Reading a nanobody interface on a BolA-like protein

The target is a BolA-like protein from Trypanosomatidae, possibly a single domain of it. Its site spans the N-terminus, a helix and a neighboring strand rich in glutamate.

Target sequence: MSSIQNTIVSRIHEAFQPAELEVTEISAEEAKYNVRIVSAAFADVPLIQRHRMVNDLFGEELRSGTIHALSISAKPPPS

Starting nanobody: QVQLVESGGGLVQAGASLRLSCAASGSNINDDYAQFGWYRQAPGKQRELVAAITSSGSSTNYADSVKGRFTISRDRAKNMVYLQMNSLKPEDTAVYYCNFELRKDKLIRYSWGQGTQVTVSS

All structures and outcomes here are model predictions, not experimental findings. Numbering is sequential along each chain, without an antibody scheme. Substitutions are always in the nanobody, and each design is compared with the template, the best design so far.

Initially, the nanobody's CDR3 loop and framework Trp112 run alongside the target strand, pairing backbone to backbone with target Ala19, Leu21, Val23 and Glu25.

What does p.Lys106Ser/p.Ile108Ala do? Lys106 hydrogen-bonds through backbone to target Gln5 and Glu25, while Ile108 rests against target Met1, Gln5 and Val9. Result: predicted binding is reduced. The strand pairing survives, but Ala108 reaches only Met1 of those three, so lost hydrophobic packing is a plausible cause.

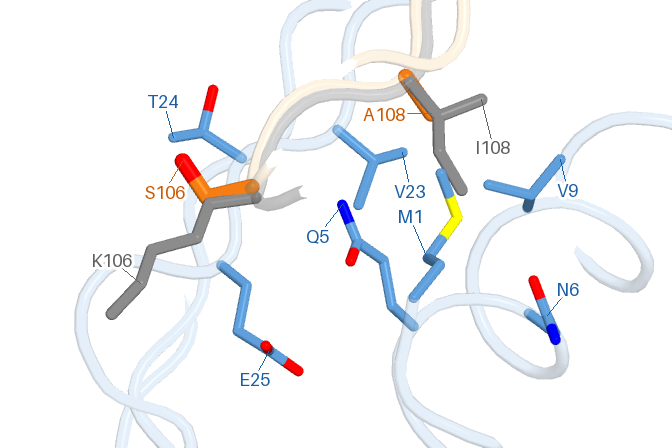
p.Lys106Ser/p.Ile108Ala near target Met1, Gln5, Val9 and Glu25, with old side chains gray, new ones orange and target residues blue. Only one of the repeated predictions is pictured each time, with dashes for its possible hydrogen bonds; some don't hold up in repeat predictions, and the text doesn't count them.

How does p.Asp105Asn/p.Lys106Arg fare? Asp105 grazes target Met1 and Gln5, next to the backbone bonds of Lys106. Result: the calculation disfavors it. Asn105 has no lasting contact, while Arg106 keeps both bonds and leans on target Glu25. These small changes do not explain the decline.

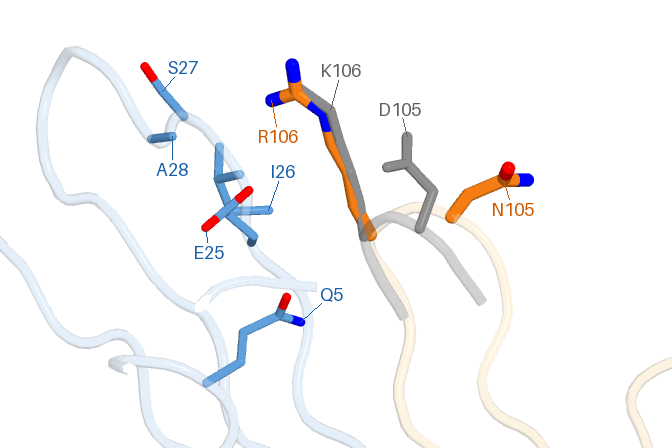
p.Asp105Asn/p.Lys106Arg near target Gln5 and Glu25.

What about p.Arg103Ser/p.Lys106Asp/p.Arg109Phe? Arg103 touches target Met1 and hydrogen-bonds to Asn6, Lys106 pairs with target Glu25, and Arg109 forms a salt bridge with target Glu22. Result: this is predicted to be severely damaging, and the model finds no reliable placement. Removing three positive charges and adding a negative one probably suits the acidic strand poorly.

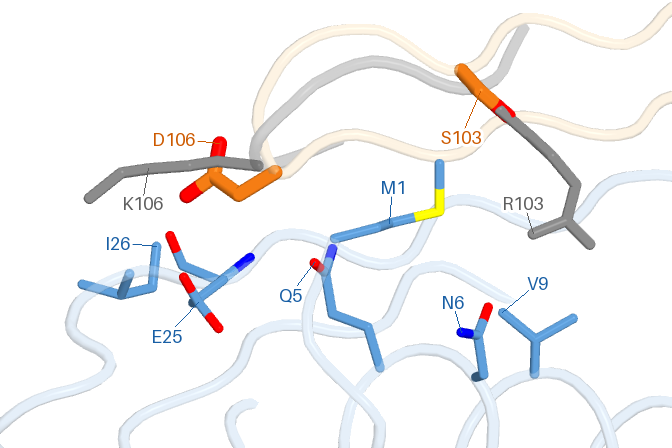
p.Arg103Ser/p.Lys106Asp laid onto the template's pose, near target Met1, Asn6 and Glu25.

Does p.Ile108Val/p.Ser111Ala matter? Ile108 lies against the target helix, and Ser111 skims target Ala19 and Glu20. Result: the pair is predicted to be tolerated, with no clear gain, so the template stays. Ala111 remains peripheral. Val108 loses target Met1 and Gln5 but holds Val9, suggesting that Val9 is the more important partner.

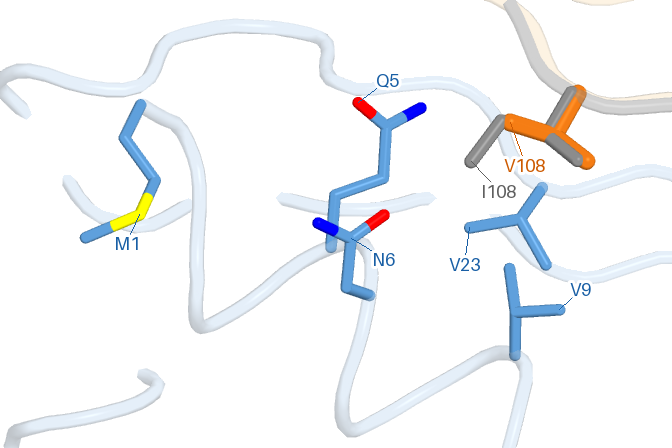
p.Ile108Val near target Met1, Gln5 and Val9.

What follows from p.Tyr33Asp/p.Asp105Asn/p.Lys106Arg? This repeats an earlier pair, beside target Gln5 and Glu25, and also replaces Tyr33, a CDR1 residue without stable target contact. Result: the design is less likely to bind, by the model. Asp33 makes no contact either, and hydrogen bonds from Gln1 to target Arg36 and from Tyr110 to target His13 disappear. Their loss may contribute, though the pair was also disfavored without it.

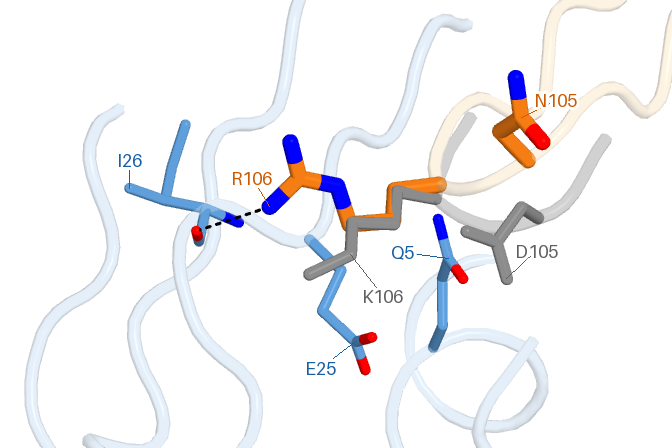
p.Asp105Asn/p.Lys106Arg near target Gln5, Glu25 and Ile26.

How does the interface respond to p.Lys104Arg/p.Asp105Ser/p.Tyr110Ala? Lys104 and Asp105 only brush the target. Tyr110 hydrogen-bonds to target His13 and lies against Pro18 and Leu21. Result: predicted binding is improved, and this becomes the template. Arg104 and Ser105 stay marginal, and Ala110 keeps just its backbone pairing with target Leu21. Gln1 loses its bond to target Arg36, but framework Tyr39 and Trp112 now meet target His13, and Trp112 also reaches Pro18. Removing the ring may let the framework approach, although no substitution is tested alone.

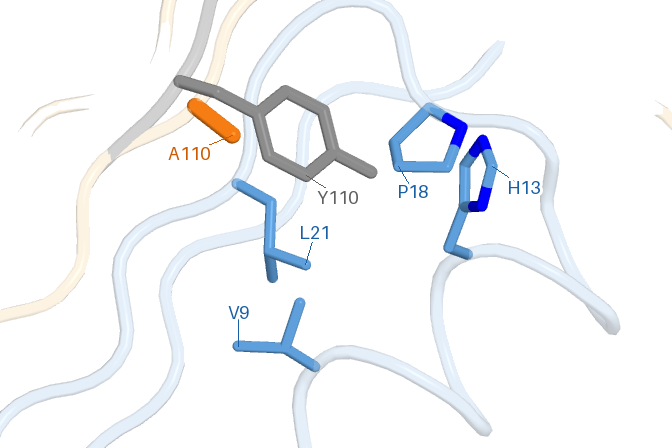
p.Tyr110Ala near target His13, Pro18 and Leu21.

What is the effect of p.Arg104Lys/p.Leu107Asp? Arg104 hardly reaches target Met1, whereas Leu107 sits against target Glu22. Result: it is expected to reduce affinity sharply. Lys104 has no persistent contact. Asp107 gains a hydrogen bond to target Thr24 but brings its negative charge close to Glu22, and repulsion probably outweighs the bond.

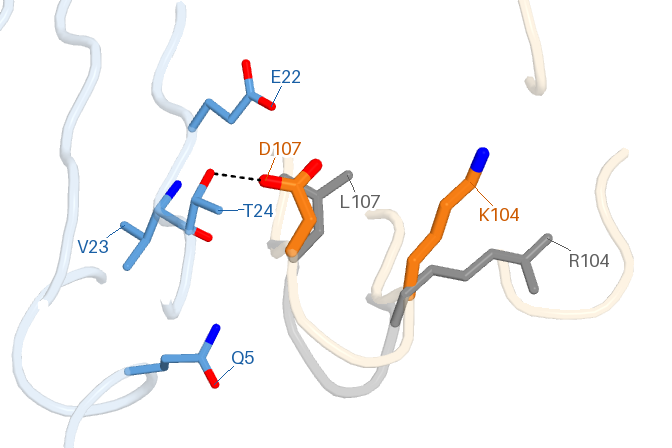
p.Arg104Lys/p.Leu107Asp near target Glu22 and Thr24.

Where does p.Lys106Ala/p.Arg109Leu lead? Lys106 makes backbone bonds to target Gln5 and Glu25, and Arg109 pairs its charge with target Glu22. Result: the calculation strongly disfavors it. Ala106 loses the Gln5 bond, and Leu109 touches Glu22 without a salt bridge. Losing two positive charges beside glutamates is the likely cost.

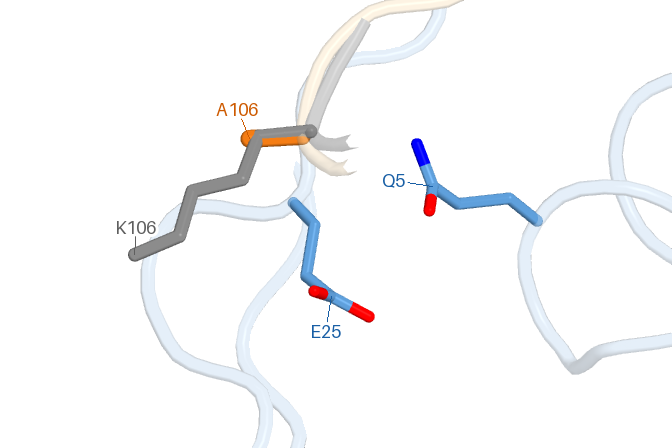
p.Lys106Ala near target Gln5 and Glu25.

What happens with p.Arg103Val/p.Leu107Pro? Arg103 hydrogen-bonds to target Asn6, and Leu107 contacts target Glu22. Result: predicted binding is greatly reduced, with no dependable docking arrangement. Valine cannot supply that side-chain bond, and proline may distort the paired strand. Either could be responsible.

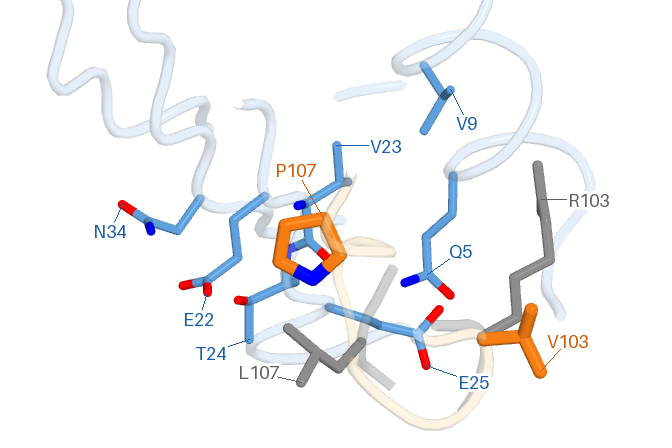
p.Arg103Val/p.Leu107Pro laid onto the template's pose, near target Gln5, Glu22 and Thr24.

And p.Arg103Gly/p.Lys106Leu? The outgoing residues bond to target Asn6 and to target Gln5 and Glu25, respectively. Result: the design is far less likely to bind, by the model, which cannot settle on a complex. Two positive charges are again gone, and glycine may also loosen the loop.

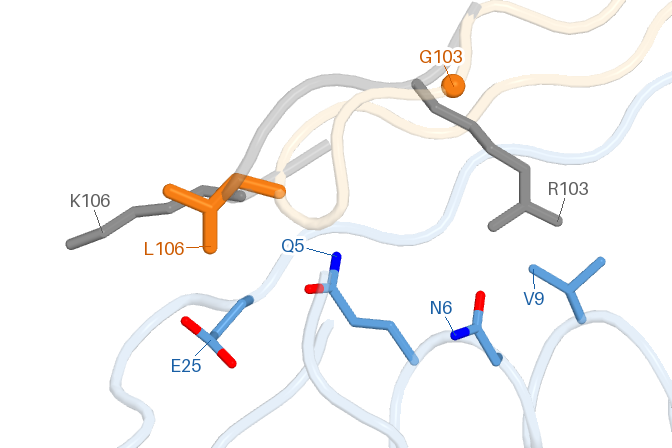
p.Arg103Gly/p.Lys106Leu laid onto the template's pose, near target Gln5, Asn6 and Glu25.

What does p.Asn30Asp/p.Ile108Phe bring? Asn30, in CDR1, has no regular target partner, while Ile108 now touches target Gln5 and Val9. Result: it is predicted to be advantageous, and both substitutions enter the template. Asp30 stays out of contact, but Phe108 spans target Met1, Val9 and Leu21, and the backbone bond to target Gln5 passes from Lys106 to Ser105. The ring probably fills this hydrophobic patch better, though a contribution from Asp30 cannot be excluded.

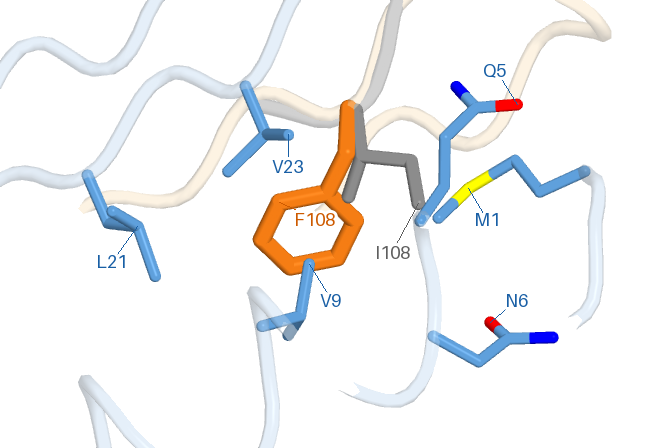
p.Ile108Phe near target Met1, Val9 and Leu21.

How is p.Leu107Ile/p.Ala110Phe received? Leu107 borders target Glu22, and Ala110 offers only its backbone to target Leu21. Result: it is expected to reduce affinity. Ile107 preserves the Glu22 contact. Phe110 reaches target His13, but Tyr39 and Trp112 both lose that residue, suggesting that a ring at 110 competes with the framework for space.

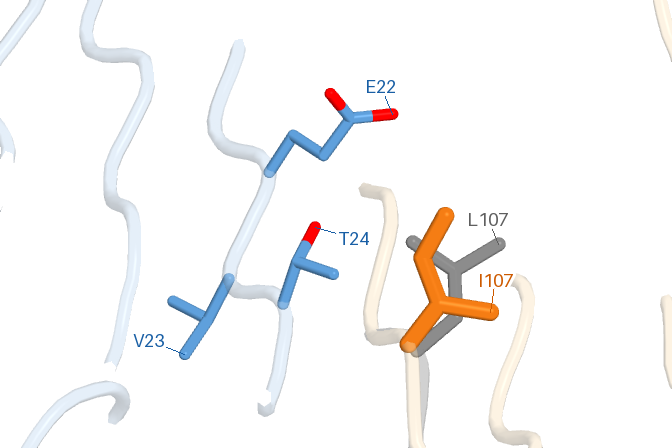
p.Leu107Ile near target Glu22, Val23 and Thr24.

What comes of p.Arg109Met/p.Ser111Val? Arg109 holds the salt bridge to target Glu22, and Ser111 lightly touches target Ala19 and Glu20. Result: this is predicted to be damaging. Met109 and Val111 lie against Glu22 and Glu20, respectively, while Tyr39 loses target His13 and Trp112 loses target Pro18. Nonpolar contact with glutamates seems a poor trade for a charge pair.

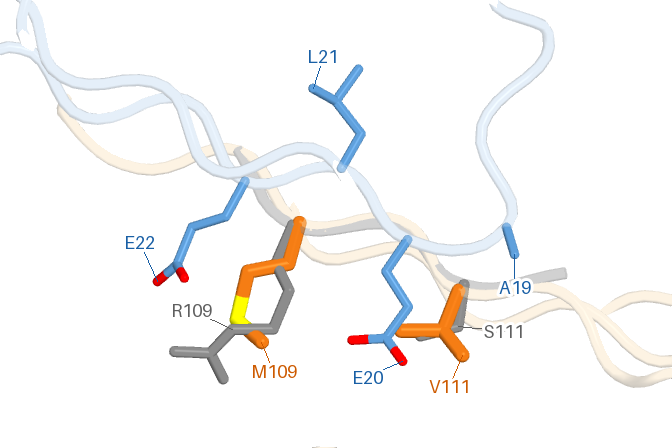
p.Arg109Met/p.Ser111Val near target Glu20 and Glu22.

What would p.Arg103Asp/p.Phe108Met change? Arg103 engages target Met1 and Asn6, and Phe108 covers target Met1, Val9 and Leu21. Result: predicted binding falls steeply, and no trustworthy pose emerges. Charge reversal near an acidic surface and loss of the ring are both plausible causes.

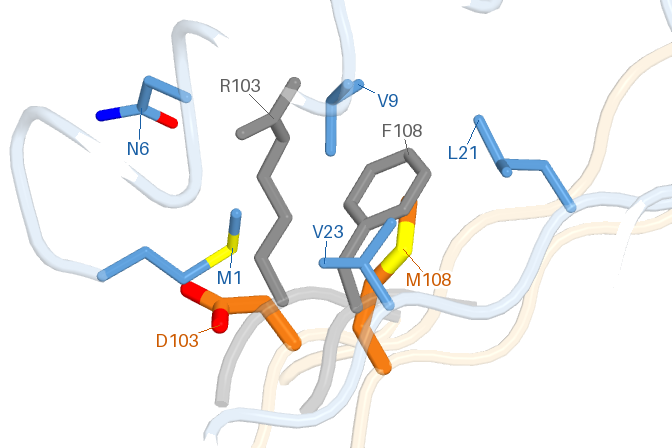
p.Arg103Asp/p.Phe108Met laid onto the template's pose, near target Met1, Asn6, Val9 and Leu21.

How does p.Ala34Ser/p.Lys106Arg compare? Ala34, in CDR1, makes no consistent target contact. In this template, Lys106 meets target Glu25 through backbone pairing, packing and a salt bridge. Result: the calculation favors it, making it the new template. Ser34 remains off the interface, and Arg106 keeps the pairing and packing without the salt bridge, so the contacts do not account for the gain. Arg106 appeared earlier in two disfavored designs, both with Asn105, so its value may depend on context, or Ser34 may help indirectly.

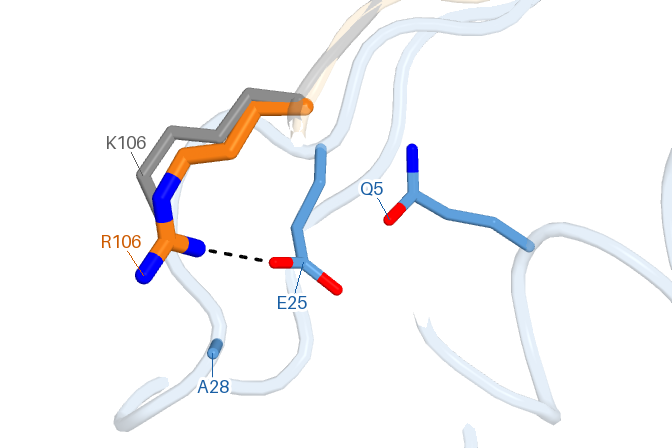
p.Lys106Arg near target Gln5, Glu25 and Ala28.

What does the model make of p.Arg103Lys/p.Leu107Pro? Arg103 rests on target Met1, and Leu107 on target Glu22. Result: the design is much less likely to bind, by the model, and its placement is uncertain. Charge is conserved, so suspicion falls on proline's constrained backbone or the loss of arginine's particular shape.

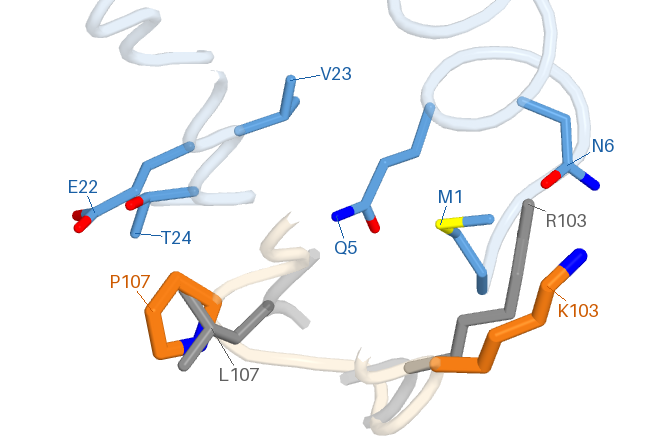
p.Arg103Lys/p.Leu107Pro laid onto the template's pose, near target Met1, Asn6 and Glu22.

The best design overall carries p.Asn30Asp/p.Ala34Ser/p.Lys104Arg/p.Asp105Ser/p.Lys106Arg/p.Ile108Phe/p.Tyr110Ala. Its predicted binding is far better than the starting nanobody's, and the model is confident in its interface.

Final nanobody: QVQLVESGGGLVQAGASLRLSCAASGSNIDDDYSQFGWYRQAPGKQRELVAAITSSGSSTNYADSVKGRFTISRDRAKNMVYLQMNSLKPEDTAVYYCNFELRRSRLFRASWGQGTQVTVSS

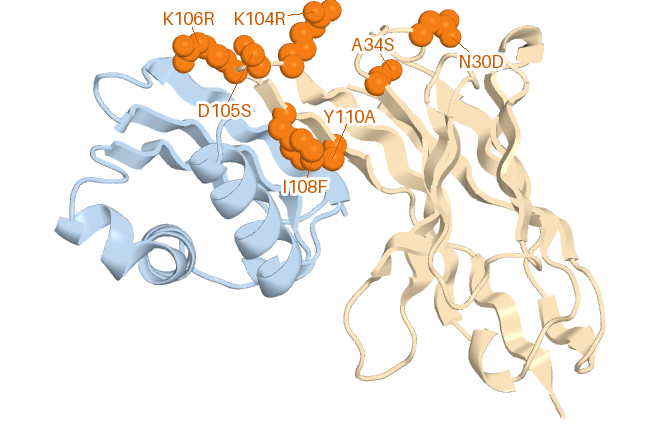
The final complex, with the target pale blue, the nanobody pale orange and side chains that differ from the start as orange spheres.

For this target, the predictions favor a binder strand whose backbone at 106, 108, 110 and 112 pairs with target Glu25, Val23, Leu21 and Ala19. They favor a large hydrophobic side chain at 108, with phenylalanine covering target Met1, Val9 and Leu21. Near the target's glutamates, they favor arginine at 109, a positive residue at 106 and leucine at 107. Arg103 is best kept, since every design replacing it fares much worse in the model, although each also carries other substitutions.

A small residue at 110 appears to leave room for the framework. In the final model, Tyr39, Arg47 and Trp112 gather around target His13, while Gln41 and Gln46 hydrogen-bond to target Gln17. The predictions argue against negative charge beside target Glu22, proline at 107, shrinking 108 to alanine, a bulky ring at 110 and exchanging the loop's positive charges for nonpolar side chains.